# A nanobody against a Planctomycetia STAS domain protein

Target, a STAS domain protein from Planctomycetia: MAEVLQLTDDWRGEHYHRDGWLVIQLIPSGDGFADPLGLAEALWGTVADWQPPMMVLDLAQVTFMSSSLMGKLVQLHKRIAMAAGEFHVACLAPHPTEALHACRLHTVIPLFDSVEAAARLGVRS

Starting nanobody, numbered sequentially along its chain: QVQLVESGGGLVQAEGSLRLSCLVSGDGFDSNYMGWYRQAPGKQREFVARIYYDGTAYYADSVRGRFTISKDNSKKTLYLQMGSLQPEDTAVYYCRLVSGSIYWGQGTQVTVSS

The two are predicted to dock like this:
């Protein structure tokens, strides 16, 4: 069911489908200083063929939200939005959530407590 | 508690225009984004238009150039201006708001006669 992709040198993604969404749980290399270089491009590649792209990014394993990582999330958001898709973030712990709020990224990138909540768009009303 | 109430639907002839409204009650209007979706009989609900907190708007290819999404913060109202309507635009139109939770309105019927 879940499949693991090597997205970049420092990031793996455990992914599956749910209710019309591609769900990816990001897994950083183990010391908290995972370099987000190339991450936005790699994540876009997983969903680019979708019509439209629908992604939930599960950040349960992300304990640090660097400015570089936030920049990659903004890049990914813009690509998905331009393709009429949706990009939701789920399971972000309180500390990294505060970083997103401080930069006001939560105003354009929706944050949810769970993947279930983030993936409710499906085909049901 | 956020509630979404759509209005402005109805019967219109092809090439006609309608403006849909979605009134947001509660504390959700300054949300991540709001949008319109539609569902034609026997079809899956599909994206129509979305407007983000920063004012950036996106449209489905099938409505680009014909529909305009906008919002009025003072009236807590989201709009969809629909022009050059065609019979394939016939559907129930739903307002959607995303702000940490996902909210849907009950829908308003748009019927475009040929």
């Amino acid at each position: 069911m879940a499949e693991v992709l090597q997205l970049t040198d420092d990031w793996r993604g455990e992914h599956y489908h749910r209710d019309g969404w591609l769900v990816i749980q990001l897994i950083p290399s183990g010391d908290g200083f995972a370099d987000p270089l190339g991450l936005a491009e790699a994540l876009w590649g997983t969903v680019a063929d979708w019509q439209p792209p629908m992604m939930v990014l599960d950040l349960a394993q992300v304990t640090f939200m660097s400015s570089s990582l936030m920049g990659k999330l903004v890049q990914l958001h813009k690509r998905i939005a331009m393709a009429a898709g949706e990009f939701h973030v789920a399971c972000l712990a309180p500390h990294p959530t505060e970083a997103l709020h401080a930069c006001r990224l939560h105003t354009v990138i929706p944050l949810f407590d769970s993947v279930e909540a983030a993936a409710r768009l499906g085909v049901r009303s | 508690q956020v509630q979404l109430v759509e209005s402005g639907g109805g019967l219109v002839q092809a090439e006609g225009s309608l403006r849909l409204s979605c009134l947001v009650s509660g504390d959700g209007f300054d949300s991540n984004y709001m949008g319109w979706y539609r569902q034609a009989p026997g079809k899956q609900r599909e994206f129509v238009a979305r407007i983000y907190y920063d004012g950036t708007a996106y449209y489905a290819d099938s409505v680009r150039g014909r529909f305009t999404i906008s919002k009025d913060n003072s009236k807590k109202t989201l709009y969809l201006q629909m022009g050059s309507l065609q019979p394939e635009d016939t559907a129930v139109y739903y307002c959607r708001l995303v702000s940490g939770s996902i909210y849907w309105g009950q829908g308003t019927q748009v019927t475009v006669s040929s």

Every structure and every effect on binding described here comes from computation, with no experiment behind it.

1. Would threonine in place of the binder's Ser31 disrupt binding? No, predicted binding is about the same. Both side chains only graze the target's Thr107 from CDR1, so the added methyl group seems to find little to do. The starting design remains the incumbent, the best design so far.

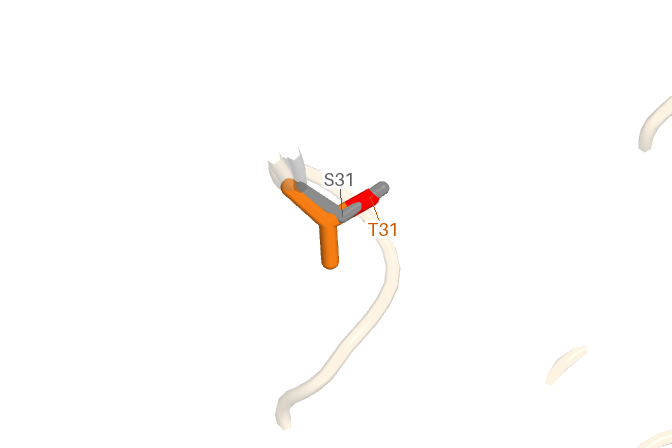
Threonine in place of Ser31, with the old side chain gray and the new one orange; target residues, blue elsewhere, are too distant to be drawn. Only one of the repeated predictions is pictured each time, with dashes for its possible hydrogen bonds; the text follows the consensus of the predictions, so the two can differ.

2. Is the variant with isoleucine in place of Tyr52 predicted to be the better binder? No, it is far worse, with no reliable docking. In CDR2, the tyrosine rests against the target's His77, Ala81 and Val108. A branched, wholly nonpolar side chain may fit poorly beside that histidine. Tyr52 stays.

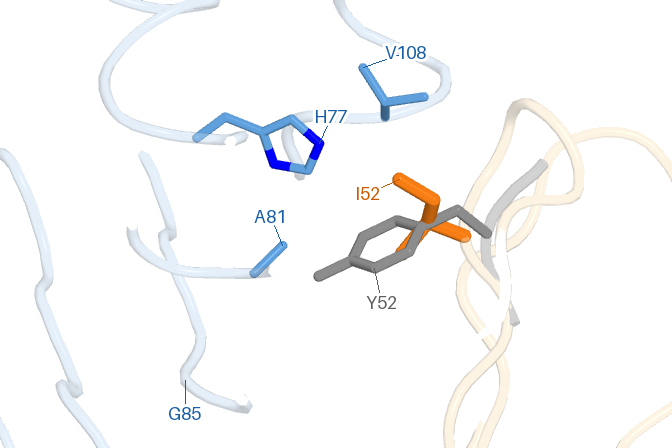
Isoleucine in place of Tyr52, laid onto the earlier pose, near target His77, Ala81 and Val108.

3. With asparagine in place of Tyr33, how does the binder compare with the incumbent? It is predicted to bind far better. The CDR1 tyrosine hydrogen-bonded to the target's Glu86 and His88 and lay against Glu86 and Pro110. Asn33 instead packs against target Val108, hydrogen-bonds to its backbone and pairs backbone to backbone with Thr107.

The pose shifts: binder Ser31 and Asn32 also gain hydrogen bonds to Thr107, while Asn32 leaves target His106 and Pro110, and binder Tyr52 leaves target Ala81. Removing the ring probably lets CDR1 settle along the target's backbone. Asn33 is carried forward.

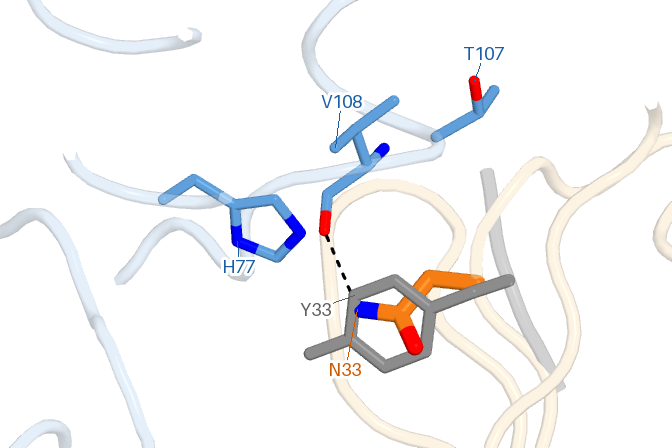
Asparagine in place of Tyr33, with the old binder laid onto the new pose, near target His77, Thr107 and Val108.

4. How does a variant with histidine in place of Asn32 and phenylalanine in place of Val98 fare? Far worse in the prediction, which finds no convincing pose. Asn32 hydrogen-bonded to the target's Thr107 and packed against it and Val108, while Val98, in CDR3, sat on target Pro110. Either ring could crowd the interface, so both changes are dropped with the blame unassigned.

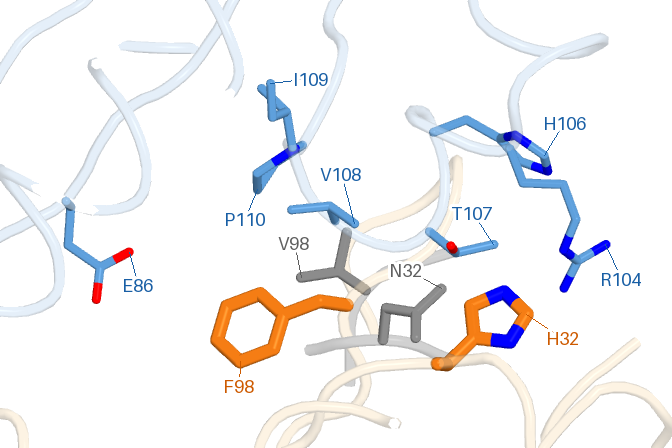
Histidine in place of Asn32 and phenylalanine in place of Val98, laid onto the earlier pose, near target Thr107, Val108 and Pro110.

5. Is lysine in place of Val98 expected to increase affinity? No, a large decrease is expected, and the binder's placement becomes uncertain. Valine offers a compact, nonpolar surface to the target's Pro110. A long, charged side chain is probably hard to accommodate there, and Val98 stays.

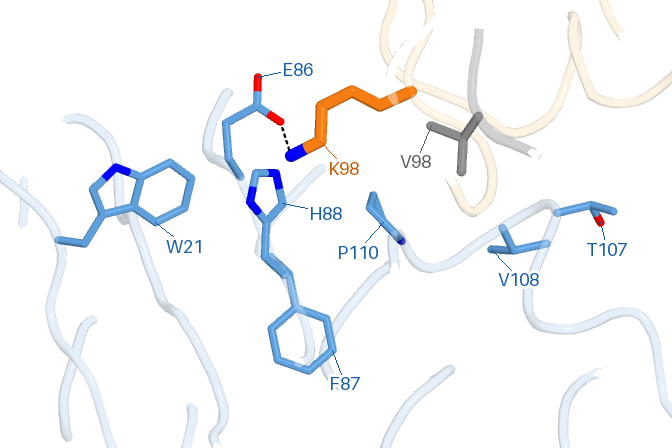
Lysine in place of Val98, near target Glu86, His88, Val108 and Pro110.

6. Taken together, are serine in place of Arg50 and glycine in place of Ser101 beneficial, detrimental or neutral? Beneficial, by prediction. In CDR2, Arg50 made a salt bridge with the target's Glu86 and a hydrogen bond to the backbone of Gly85, whereas serine makes no lasting contact. In CDR3, Gly101 brushes target Leu111, where serine had no stable contact.

Binder Val98 gains packing on target Val108 as Asn32 loses it. Smaller residues may let the loops reseat, though neither change can take the credit alone. Both enter the incumbent.

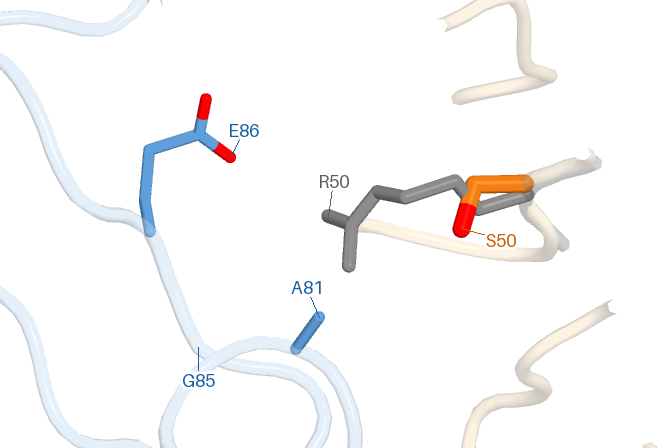
Serine in place of Arg50, near target Ala81, Gly85 and Glu86.

7. Would leucine in place of Tyr59 disrupt binding? Yes, severely in the model, which cannot settle on a pose. This CDR2 tyrosine only skims the target's Ala84, so its contacts do not explain the loss. It may support the nanobody's own structure, and it is retained.

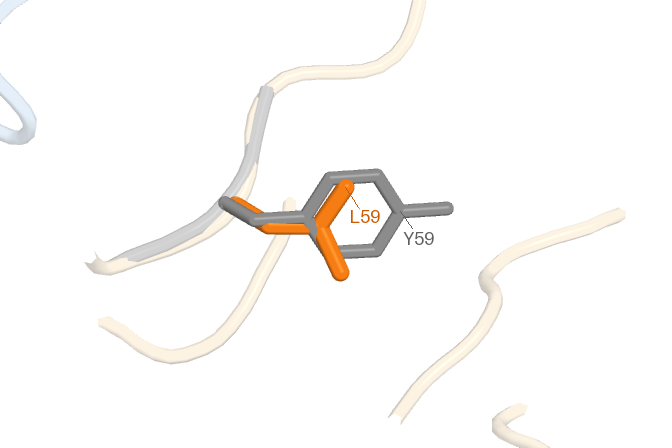
Leucine in place of Tyr59, laid onto the earlier pose, with no target residue near enough to draw.

8. Is the variant with tryptophan in place of Val98 predicted to bind better? No, far worse, and no dependable complex emerges. The valine now nestles against the target's Thr107, Val108 and Pro110. Tryptophan is nonpolar too, but like lysine it is probably too large for the space. The incumbent stands.

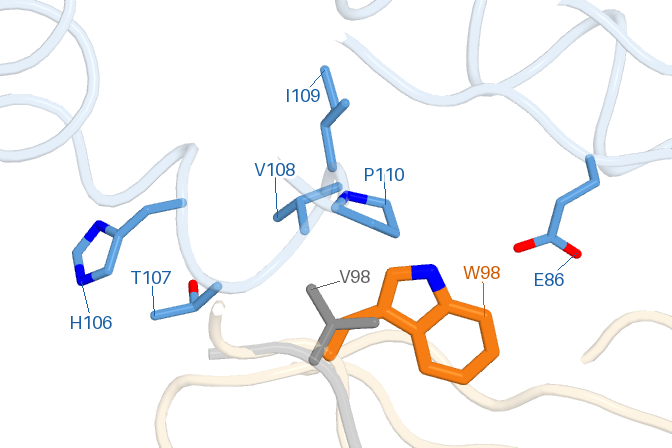
Tryptophan in place of Val98, laid onto the earlier pose, near target Thr107, Val108 and Pro110.

9. With aspartate in place of Tyr58, how does binding compare? It is predicted to be far weaker. The CDR2 ring covers Ala81 and Met82 on a target helix, and aspartate scarcely reaches either. This nonpolar patch appears to need a broad surface, which a short, charged side chain cannot supply. Tyr58 stays.

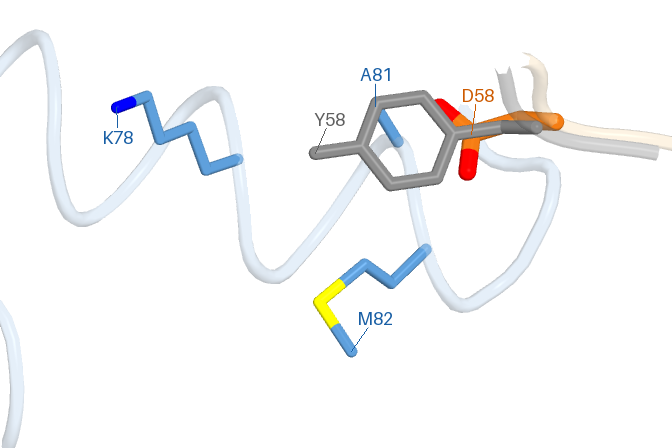
Aspartate in place of Tyr58, near target Lys78, Ala81 and Met82.

10. How does threonine in place of Tyr52 fare? Far worse, according to a prediction that yields no trustworthy pose. In the incumbent, the tyrosine both packs against the target's His77 and hydrogen-bonds to it. Threonine has a hydroxyl but, like isoleucine, branches next to the backbone, a shape that may not suit this spot. The change is dropped.

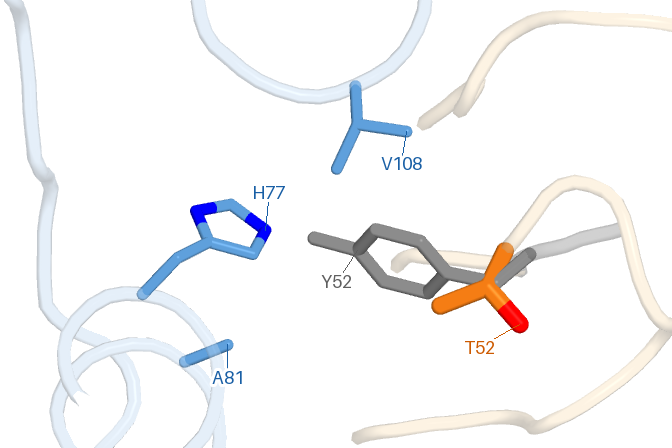
Threonine in place of Tyr52, laid onto the earlier pose, near target His77, Ala81 and Val108.

11. Is glutamine in place of Ile102 expected to raise affinity? No, a large fall is expected, with the docking left in doubt. This CDR3 isoleucine lies against the target's Pro110 and Phe112, and a polar amide is probably a poor match for those two nonpolar rings. Ile102 remains.

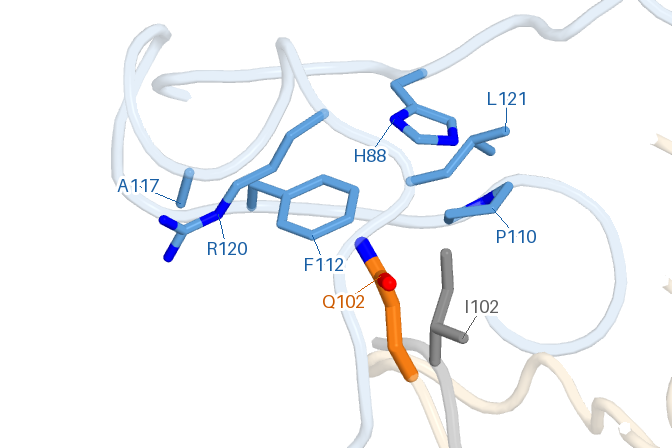
Glutamine in place of Ile102, laid onto the earlier pose, near target Pro110 and Phe112.

12. Do aspartate in place of Asn32 and histidine in place of Tyr59 help, hurt or make no difference? They hurt predicted binding. Asp32 still packs against the target's Thr107 but lacks asparagine's hydrogen bonds to it, and His59 loses the faint touch on target Ala84. Binder Arg45 gains packing on target Leu121, while Asn33 loses it on Val108. The missing hydrogen bonds are a plausible cause, but either change could be responsible, and neither is kept.

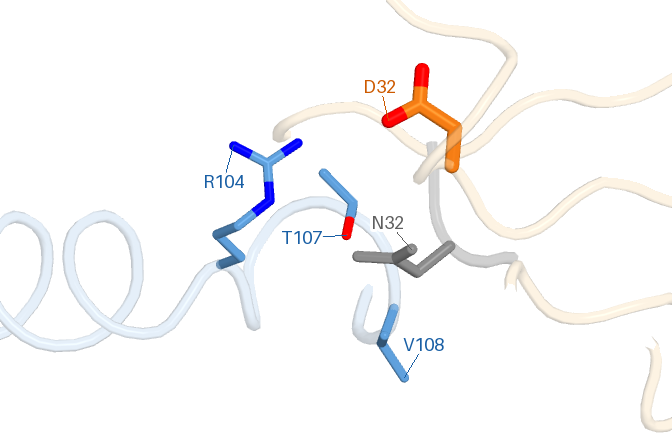
Aspartate in place of Asn32, near target Arg104, Thr107 and Val108.

13. Would glutamine in place of Asp30, with leucine in place of Val98, disrupt binding? Yes, the predicted loss is large, and no clear pose is found. Asp30, in CDR1, only grazes the target's Arg104 and Thr107, whereas Val98 is closely packed. Leucine's extra length is the likelier culprit, given the other replacements at 98, but this pair cannot establish that. Both are discarded.

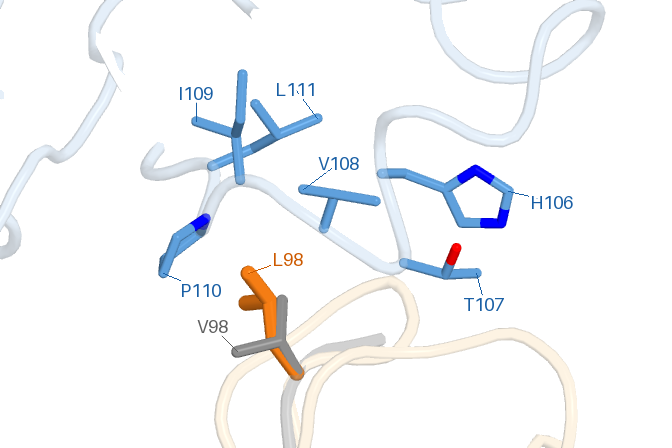
Leucine in place of Val98, laid onto the earlier pose, near target Thr107, Val108 and Pro110.

14. Is the variant with tyrosine in place of Ser31 and phenylalanine in place of Ile102 predicted to be the better binder? No, it is far worse and cannot be placed with confidence. Ser31 made only slight contact with the target's Thr107, while Ile102 fitted against Pro110 and Phe112. Either new ring might be too bulky. The incumbent is unchanged.

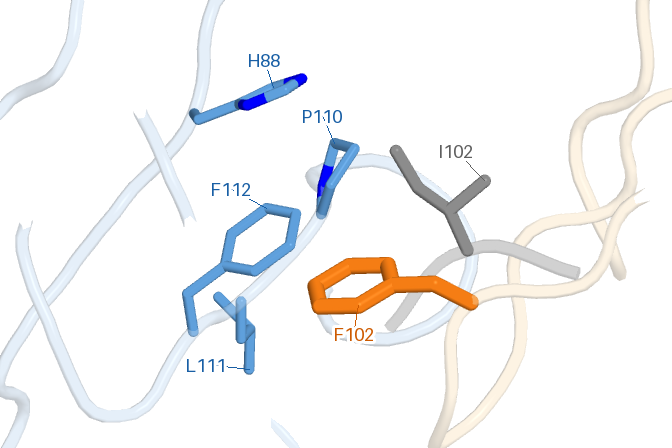
Phenylalanine in place of Ile102, laid onto the earlier pose, near target His88, Pro110 and Phe112.

15. With aspartate in place of Tyr52, how does the binder compare? It is predicted to bind better. Aspartate keeps both the hydrogen bond and the packing with the target's His77, and neighboring binder Tyr53 gains packing on target Lys78. The ring is evidently dispensable. What seems to count is a polar group that reaches His77, which isoleucine lacks and threonine may hold in the wrong place. Asp52 joins the incumbent.

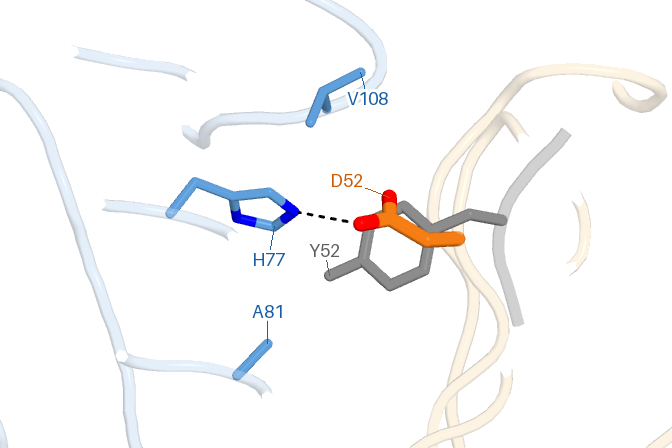
Aspartate in place of Tyr52, near target His77, Ala81 and Val108.

16. How does a variant with tyrosine in place of both Asp52 and Ser99 fare? Worse, by prediction. Tyr52 keeps the His77 contacts, and Tyr99 in CDR3 packs against the target's His106 and Thr107, where serine only brushed His106. Binder Asn33 gains a hydrogen bond to the backbone of target Val108, but Tyr53 loses its packing on Lys78 and Val108. Undoing the previous gain may explain the drop, leaving the effect of Tyr99 unclear. Neither is kept.

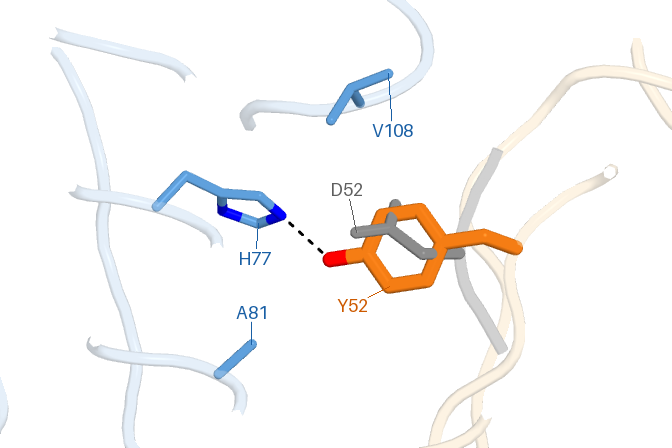
Tyrosine in place of Asp52, near target His77, Ala81 and Val108.

17. Is serine in place of Asn32 expected to increase affinity? No, a decrease is expected. Asparagine packs against the target's Thr107, and the shorter serine hardly reaches it. The backbone of binder Ser31 gains a hydrogen bond to Thr107, but this apparently does not compensate. Asn32 stays.

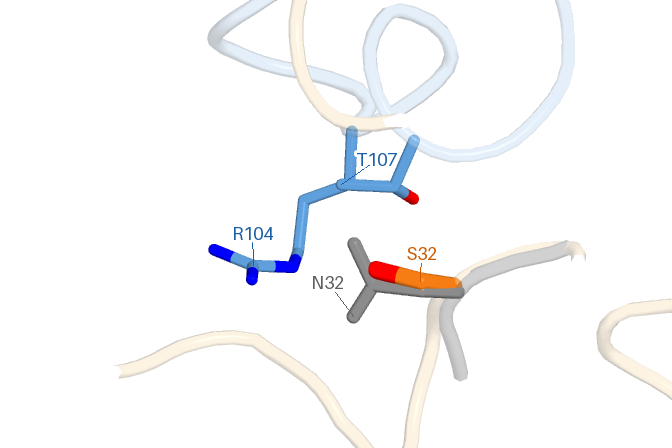
Serine in place of Asn32, near target Arg104 and Thr107.

The best design overall is the variant from trial 15, carrying Asn33, Ser50, Asp52 and Gly101. Its interface is modelled with confidence, and it is predicted to bind far better than the starting nanobody.

Final sequence: QVQLVESGGGLVQAEGSLRLSCLVSGDGFDSNNMGWYRQAPGKQREFVASIDYDGTAYYADSVRGRFTISKDNSKKTLYLQMGSLQPEDTAVYYCRLVSGGIYWGQGTQVTVSS

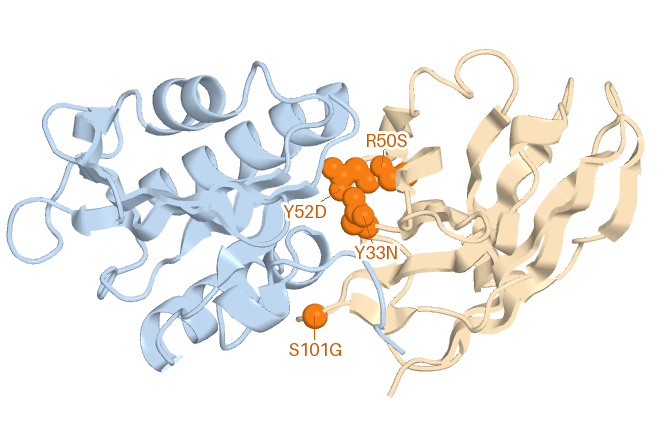
The final complex, with the target pale blue, the binder pale orange and the side chains that differ from the start as orange spheres.

Along the target's stretch from His106 to Phe112, the predictions favor backbone pairing and compact side chains. The binder's Asn32 packs against Thr107, Asn33 pairs with that residue's backbone, and Gly100 pairs with His106 and Leu111. Val98 fits against residues 107 to 110, and nonpolar Ile102 covers Pro110 and Phe112.

At the target's helix, they favor a polar partner for His77, with binder Asp52 the best of those tried, and a broad ring such as Tyr58 over Ala81 and Met82. Binder Tyr53 and Asp54 engage target Lys78 through a hydrogen bond and a salt bridge. Binder Tyr37 and Arg96 do the same for Glu86, and the further salt bridge from Arg50 appears dispensable, at least alongside Gly101.

The predictions argue against tyrosine at binder position 33, serine at 32, isoleucine or threonine at 52, aspartate at 58, larger or charged residues at 98 and a polar amide at 102. They also favor keeping Tyr59, little as it touches the target.